Reading nanobody mutations against an acyl-CoA thioesterase

The target is an acyl-CoA thioesterase from Pseudomonadota, or possibly one domain of it. The site where the nanobody is modelled is built mostly from strands and loops, with part of a helix, and mixes charged side chains with nonpolar ones.

Target sequence: MKTHIHRLHVEWGDADPARIVFYPRYFAWFDAGTRHLWESVGIDMRTIFDQHGVVGIPIAEANAKFLSPSKFGDVIEIHSSIPEWGEKHFLVTHKVFNAGVQAVEGYERRVWAAERPDKPGRLKALPVPDEIRKLFE

Starting nanobody: EVQLVESGGGLVQAGGSLRLFCAASGFTVSDAWMAWLRQAPGKRREWVALILRNGRPLYAKSVKDRFTISRDNAKNTVSLQMNSLKPEDTAIYFCAKDSDDDYGDYDSWGQGTQVTVSS

Modelled complex:
């Protein structure tokens, strides 16, 4: 199972009035962690979806559990992996570490999706290509 | 009750052709997204072809230009024409009804039909 670690510095603009990370920032960081994980296995995120006739890997479900806060000046690590593959979806898990302590855990359930040719503006989950899934094994 | 019954499987030599059929009951195939999937021994089930409600087909890269999915609305069937068959096409082939939900999984499956391609 492939794992990627994305390190980042908490910026003063990431904090809320309580001087801890504003919680939606973690979801933005999960999304970035997913992109870095995909790139780490050799996928070019600028081209891969067009090559497969899909629009991307949108979110069907996301969740986070906040175990301890992080604040401006902290250096955190987002550990991302894909432990579960369905036929049309996959589960990305994220663990956020701050100074070696797990501060947040979460997941994104994502789908392999294309535009509906019969209803413009709508998406439809399609089967994940085996050649994509096998990159993460 | 939704029912899907595959037929047309068999033994065929590499380079040969085979046509699979899926008879549907309990719904109209033109109202659904219909798919063919396959499962080789010891492998997970993989997608082969999809036919949309408007009749547009989509194919896995491994079968594109060799396989053709189509449907017969009068007979309420979906078929898969398989040409230029290779030993790696050996699998149980399943017909499936896709979910009506945009992000949903497959709703219903057939029992499958065995395709064996000898070298």
């Amino acid at each position: 199972m492939k794992t990627h670690i994305h390190r980042l510095h908490v910026e003063w603009g990431d904090a809320d009035p309580a001087r801890i990370v504003f919680y939606p920032r973690y979801f933005a960081w999960f999304d970035a962690g997913t992109r870095h994980l995909w790139e780490s296995v050799g996928i070019d995120m600028r081209t891969i979806f067009d090559q497969h006739g899909v629009v991307g890997i949108p979110i069907a479900e996301a969740n986070a559990k906040f175990l301890s806060p992080s604040k401006f000046g902290d250096v955190i690590e987002i550990h991302s992996s894909i432990p579960e593959w369905g036929e049309k979806h996959f589960l990305v898990t994220h663990k956020v570490f701050n100074a070696g302590v797990q501060a947040v855990e979460g997941y994104e359930r994502r789908v392999w999706a294309a535009e509906r040719p019969d209803k413009p503006g709508r998406l439809k989950a399609l089967p994940v290509p085996d050649e994509i899934r096998k990159l993460f094994e | 009750e939704v029912q899907l019954v595959e037929s047309g499987g068999g033994l065929v030599q590499a380079g040969g052709s085979l046509r699979l059929f899926c008879a549907a009951s309990g719904f109209t195939v033109s109202d659904a997204w219909m798919a063919w999937l396959r499962q080789a021994p010891g492998k997970r089930r993989e997608w082969v072809a999809l036919i949309l409600r408007n009749g547009r087909p989509l194919y896995a890269k491994s079968v594109k230009d060799r396989f053709t999915i189509s449907r017969d609305n009068a007979k309420n069937t979906v078929s898969l024409q398989m040409n230029s068959l290779k030993p790696e096409d050996t699998a149980i082939y399943f017909c499936a009804k896709d979910s009506d939900d945009d992000y949903g999984d497959y709703d219903s499956w057939g029992q499958g039909t065995q395709v064996t391609v000898s070298s």

All structures and binding effects here are computed, and it would take experiments to confirm them. Residues are numbered sequentially along each chain, with no antibody numbering scheme.

In the starting model, the binder's CDR3 lies against target K88, H89 and the strand from R122 to A125, and reaches P58, A60 and V111. CDR1 and CDR2 sit by the target loop carrying R116 and P117, while the framework meets target E87, P127 and the helix around R133. Each variant is made from the best design so far, called the reference, and compared with it.

Would you expect the Y106E variant, in the binder's CDR3, to be a gain or a loss for binding?

Result: A predicted loss, so the starting design remains the reference. Binder Y106 rests against target E87 and K88, whereas the glutamate variant cannot be placed reliably on the target. Losing the broad ring and bringing a negative charge near E87 may both contribute.

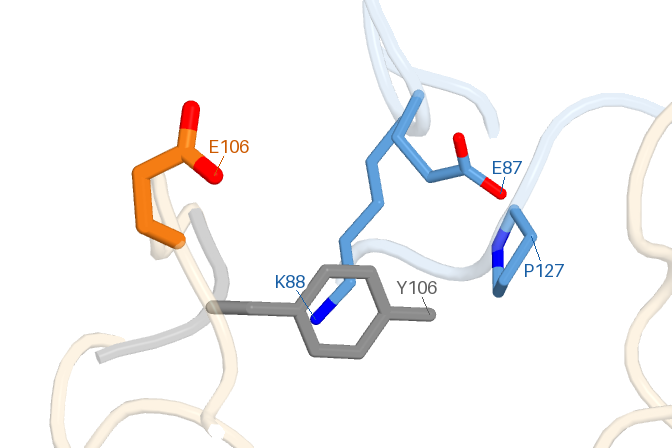
Binder Y106E beside target E87, K88 and P127, with the old side chain in gray, the new one in orange and target residues in blue. These views use one predicted model apiece and draw its polar contacts as dashes; the description keeps to bonds found in a majority of the models.

Is the L52M variant, in CDR2, predicted to strengthen or weaken binding to the target?

Result: Predicted to strengthen it, and L52M is carried forward. Methionine lies against target P117, as leucine does. Elsewhere, binder Y103 gains contact with target L123, and binder R56 loses contact with P117. The flexible, unbranched methionine may let the surfaces settle together better, though the contacts give no clear cause.

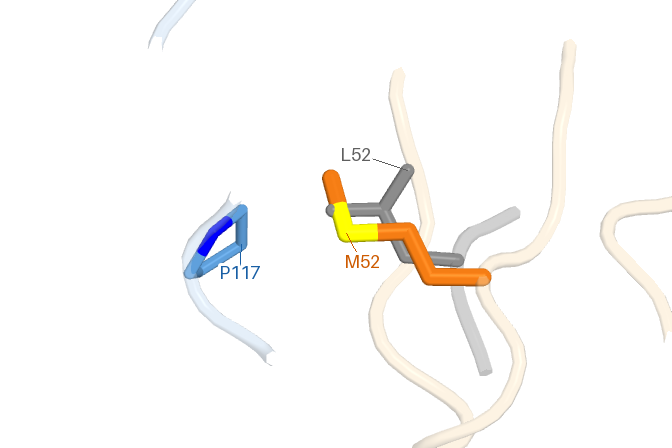
Binder L52M beside target P117.

Would M52V in CDR2, together with Y106E in CDR3, tighten or loosen the grip on the target?

Result: Loosen it, by prediction, and neither is kept. Valine still meets target P117 and adds D118, but binder E106 holds none of the tyrosine's contacts with target E87 and K88. Among other shifts, binder R45 loses its salt bridge to E87, while binder R56 gains a hydrogen bond to the P117 backbone. Y106E is unfavorable alone, so the valine's share is unknown.

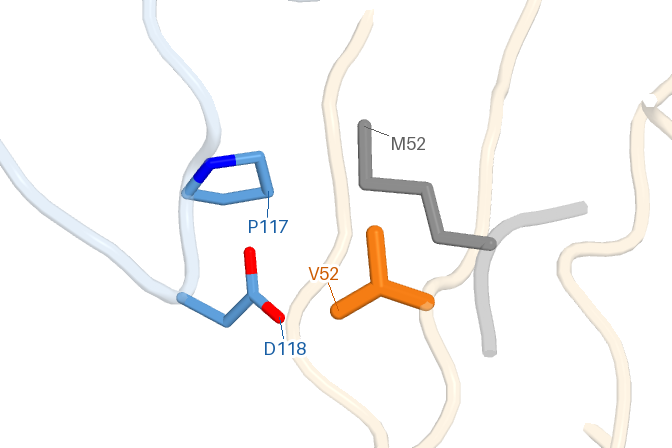
Binder M52V beside target P117 and D118.

Is predicted binding gained or reduced with D102Y in CDR3?

Result: Greatly reduced in the prediction, so aspartate stays. Binder D102 forms salt bridges with target R116 and R122, touches L123 and shares a backbone hydrogen bond with A125. With tyrosine, no dependable arrangement of the complex emerges. A small acid probably suits these arginines in a way that a bulky, neutral ring cannot.

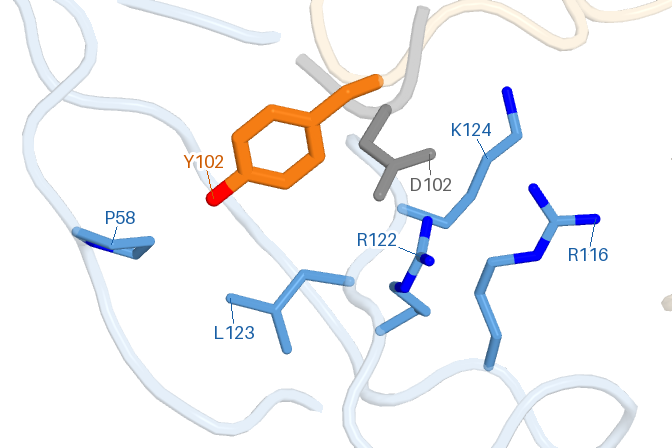
Binder D102Y among target P58, R116, R122, L123 and K124.

In your view, is the CDR2 variant with M52W and R53A a gain or a loss for binding?

Result: Seemingly a loss, as computed, and the reference stands. Tryptophan keeps the contact with target P117 and extends to K124 and L126. Alanine removes a positive charge from beside target R116 and K119 and makes no lasting contact itself. Both changes look reasonable, so the contacts do not explain the loss, and this variant cannot separate their effects.

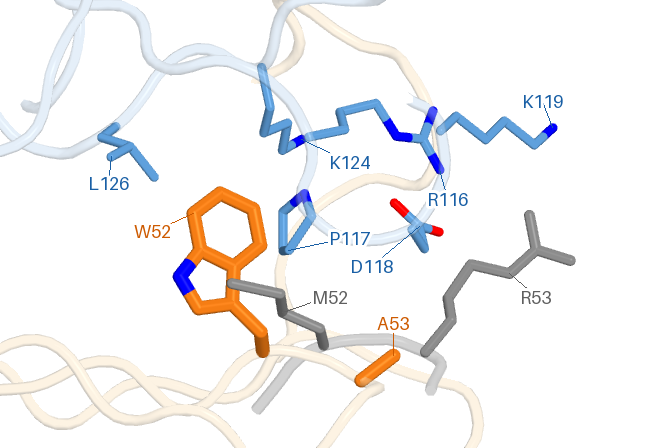
Binder M52W and R53A with target R116, P117, D118, K119, K124 and L126.

Is G104E, in CDR3, predicted to strengthen or weaken binding?

Result: Predicted to weaken it sharply, so glycine is retained. The backbone of binder G104 hydrogen-bonds to target K88, and the glutamate variant has no trustworthy placement. Although an acid might seem to suit a nearby lysine, glycine allows backbone shapes that other residues resist, and this loop may need one.

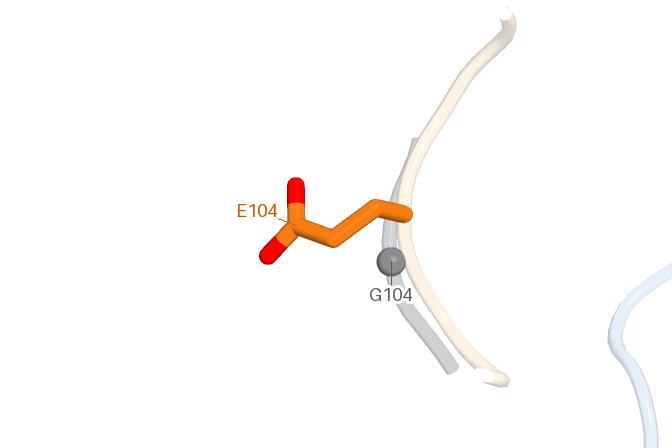
Close-up of the binder mutation G104E.

Would G104T, a neutral mutation at the same position, tighten or loosen the grip?

Result: Loosen it greatly, according to the model, and glycine again stays. Threonine preserves the backbone hydrogen bond to target K88, but neighboring binder Y103 loses contact with target P58. With unlike replacements both faring badly, a likely reading is that a side chain here disturbs the shape of CDR3.

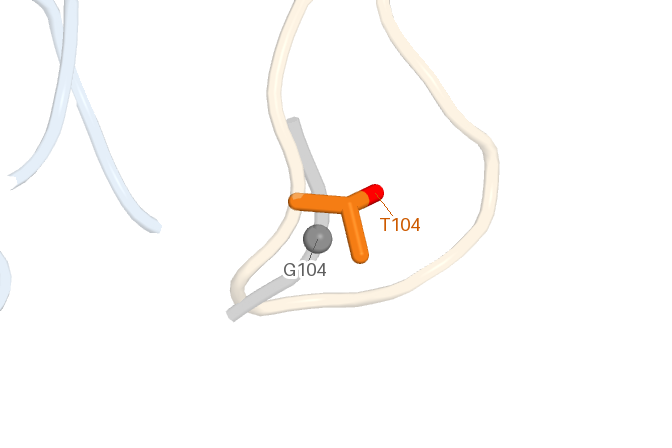
Close-up of the binder mutation G104T.

Is binding gained or reduced with Y103W and Y106K, both in CDR3?

Result: Predicted binding is much reduced, and both tyrosines remain. Binder Y103 fits against a nonpolar patch of target P58, A60, V111 and L123, while binder Y106 covers target E87 and K88. The variant's position on the target is uncertain. Tryptophan may be too large for the patch, or lysine a poor substitute for a ring, but neither mutation is tested alone.

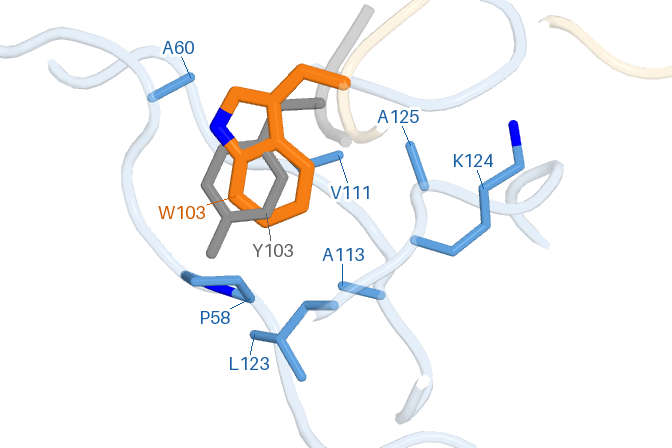
Binder Y103W among target P58, A60, V111, A113, L123, K124 and A125.

Would you call the R53H variant, in CDR2, a gain or a loss for binding?

Result: Seemingly neither; the prediction is a wash, and the reference is unchanged. Binder R53 sits near the like charges of target R116 and K119, while histidine only grazes R116 and D118. A mostly neutral side chain should ease repulsion, but any such relief brings no net benefit here.

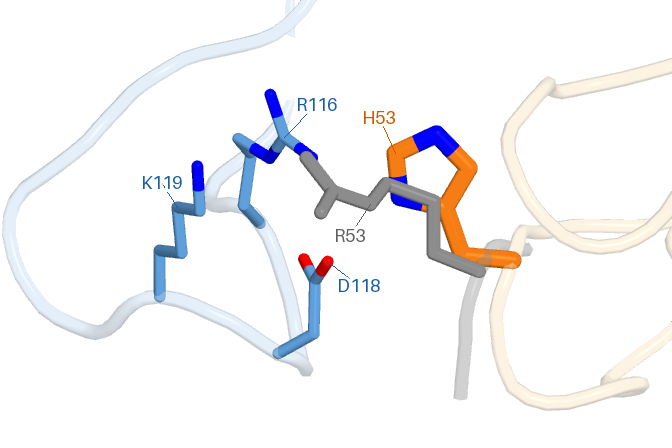
Binder R53H near target R116, D118 and K119.

Is the CDR1 variant with A32Y and W33F predicted to strengthen or weaken binding?

Result: Predicted to strengthen it, and both mutations join L52M in the reference. Binder W33 leans on target K124, whereas the smaller phenylalanine meets both K124 and L126. Binder R53 also gains a salt bridge to target D118. Binder position 32 makes no persistent target contact before or after. Phenylalanine may fit better, or tyrosine may influence the loop's shape, so the credit belongs to the pair.

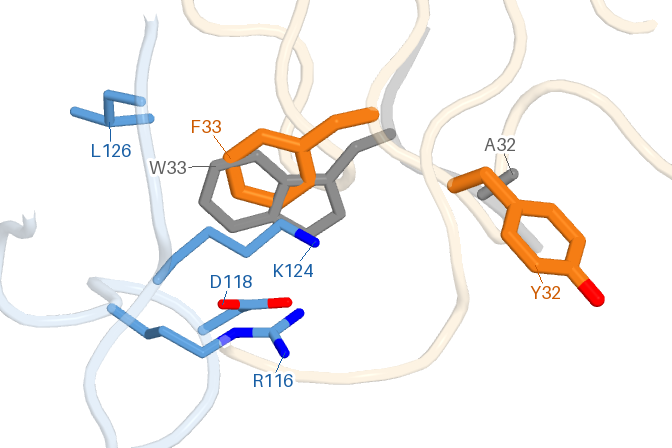
Binder W33F and A32Y with target R116, D118, K124 and L126.

Would Y106W, in CDR3, tighten or loosen the grip on the target?

Result: Neither, likely; predicted binding is about level, and tyrosine stays. Tryptophan keeps the contact with target K88, hydrogen-bonds to E87 and reaches P127, while binder framework residue L37 loses its contact with E87. Set beside the glutamate result, this suggests that an aromatic ring matters here and a larger one adds little.

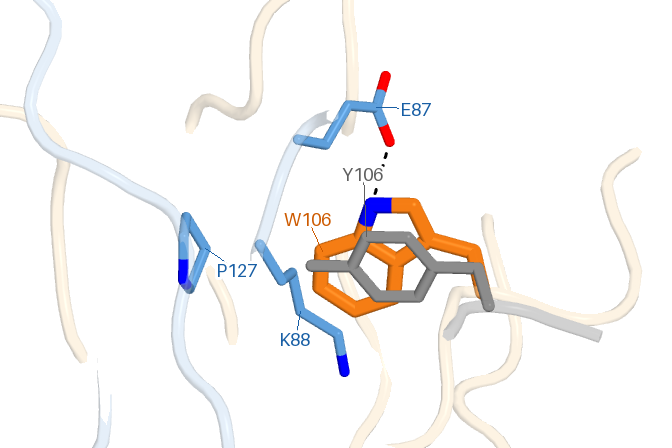
Binder Y106W beside target E87, K88 and P127.

Is binding gained or reduced with M52R in CDR2 and D98I in CDR3?

Result: Heavily reduced, by prediction, and neither is kept. In the reference, binder M52 touches target P117 and binder D98 forms salt bridges with target K88 and K124. The variant yields no reliable bound structure. It removes an acid and adds a base against a largely positive surface, which plausibly hurts, although the cost cannot be divided between the mutations.

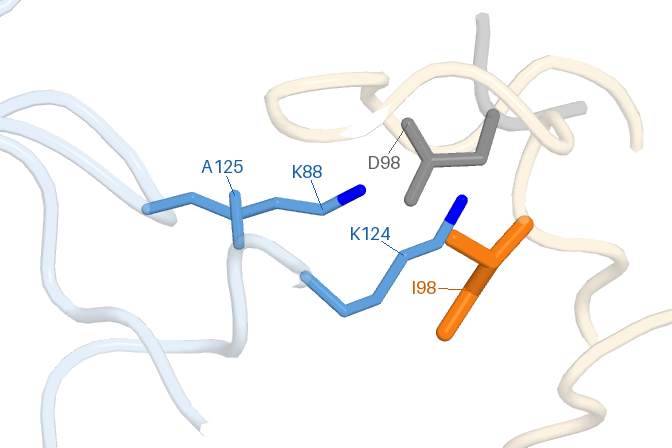
Binder D98I beside target K88, K124 and A125.

Do you judge R53A on its own, in CDR2, to be a gain or a loss for binding?

Result: A predicted gain, and R53A enters the reference. Alanine gives up the arginine's salt bridge with target D118 and only brushes that residue, but it also takes a positive charge away from target R116 and K119. Binder N54 gains contact with target P117.

Charge relief may be only part of the reason, since histidine makes no difference in an earlier reference; small size or the altered CDR1 may also matter. The result points toward tryptophan as the burden in the M52W and R53A pair, though that pair also has the earlier CDR1.

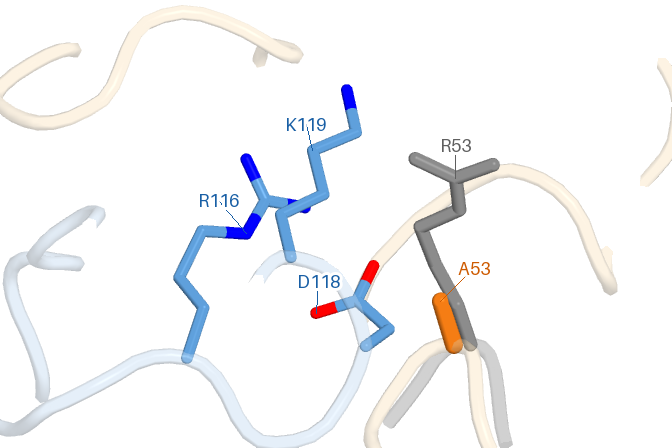
Binder R53A near target R116, D118 and K119.

Is F33Y, in CDR1, predicted to strengthen or weaken binding?

Result: Neither; predicted binding stays about the same, and phenylalanine is retained. Both rings lie against target K124 and L126. The added hydroxyl finds no evident partner, so the ring itself probably does the work.

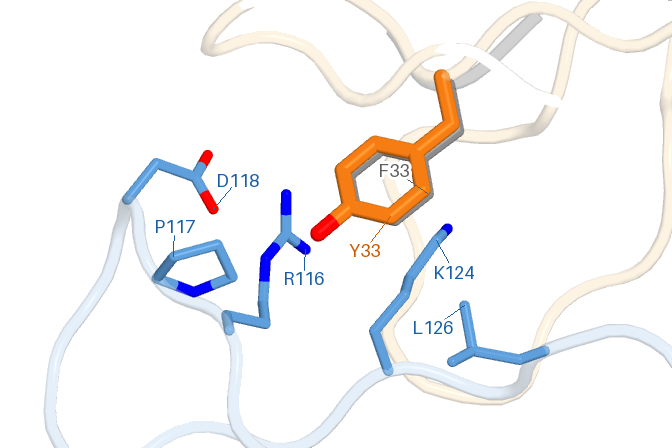
Binder F33Y with target R116, P117, D118, K124 and L126.

Would N54Y, in CDR2, tighten or loosen the grip?

Result: Loosen it by a wide margin, as computed, so asparagine stays. Binder N54 rests on target P117, while tyrosine meets D118 instead. Binder M52 also loses P117, and binder F33 loses target L126. The large ring seems to unseat its neighbors.

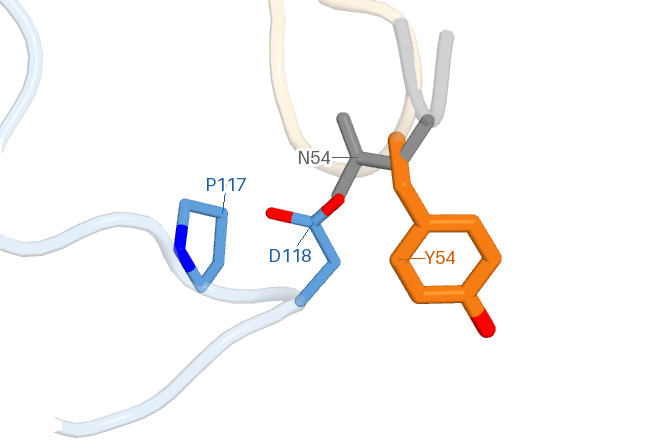
Binder N54Y beside target P117 and D118.

The best design overall carries A32Y, W33F, L52M and R53A. It is predicted to bind far better than the starting nanobody, and its interface is modelled with confidence.

Final nanobody: EVQLVESGGGLVQAGGSLRLFCAASGFTVSDYFMAWLRQAPGKRREWVALIMANGRPLYAKSVKDRFTISRDNAKNTVSLQMNSLKPEDTAIYFCAKDSDDDYGDYDSWGQGTQVTVSS

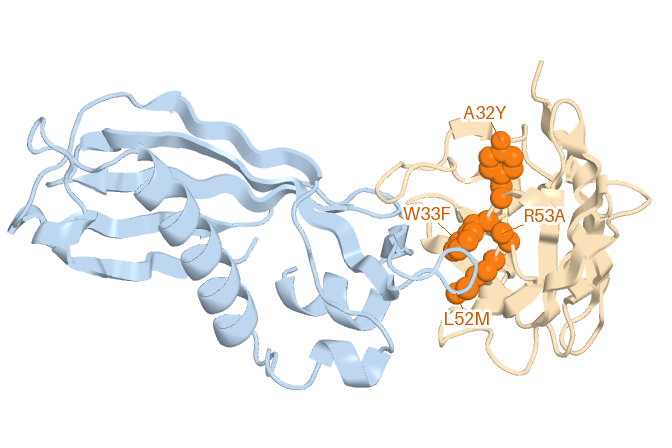
The whole final complex, with the target in pale blue, the binder in pale orange and side chains that differ from the start as orange spheres.

For this target, the predictions favor an acidic CDR3 facing the positive side chains. In the final model, binder D98 pairs with target K88 and K124, binder D100 with target R116 and K119, and binder D102 with target R116 and R122. In the same loop, they favor keeping Y103 on the nonpolar patch around target P58 and V111, glycine at 104, and tyrosine or tryptophan at 106 against target E87 and K88. The framework adds contacts not tested by mutation, including binder R45 with target E87 and binder W47 with target P127.

In the binder's other loops, the predictions favor phenylalanine or tyrosine at 33, accompanied by Y32, against target K124 and L126. They also favor methionine at 52 and asparagine at 54 beside target P117, with a small, neutral alanine between them. The changes to avoid are a bulky ring at binder 54 or 102, a side chain at 104 and an acid at 106, along with the pairs M52R with D98I, Y103W with Y106K, and M52W with R53A.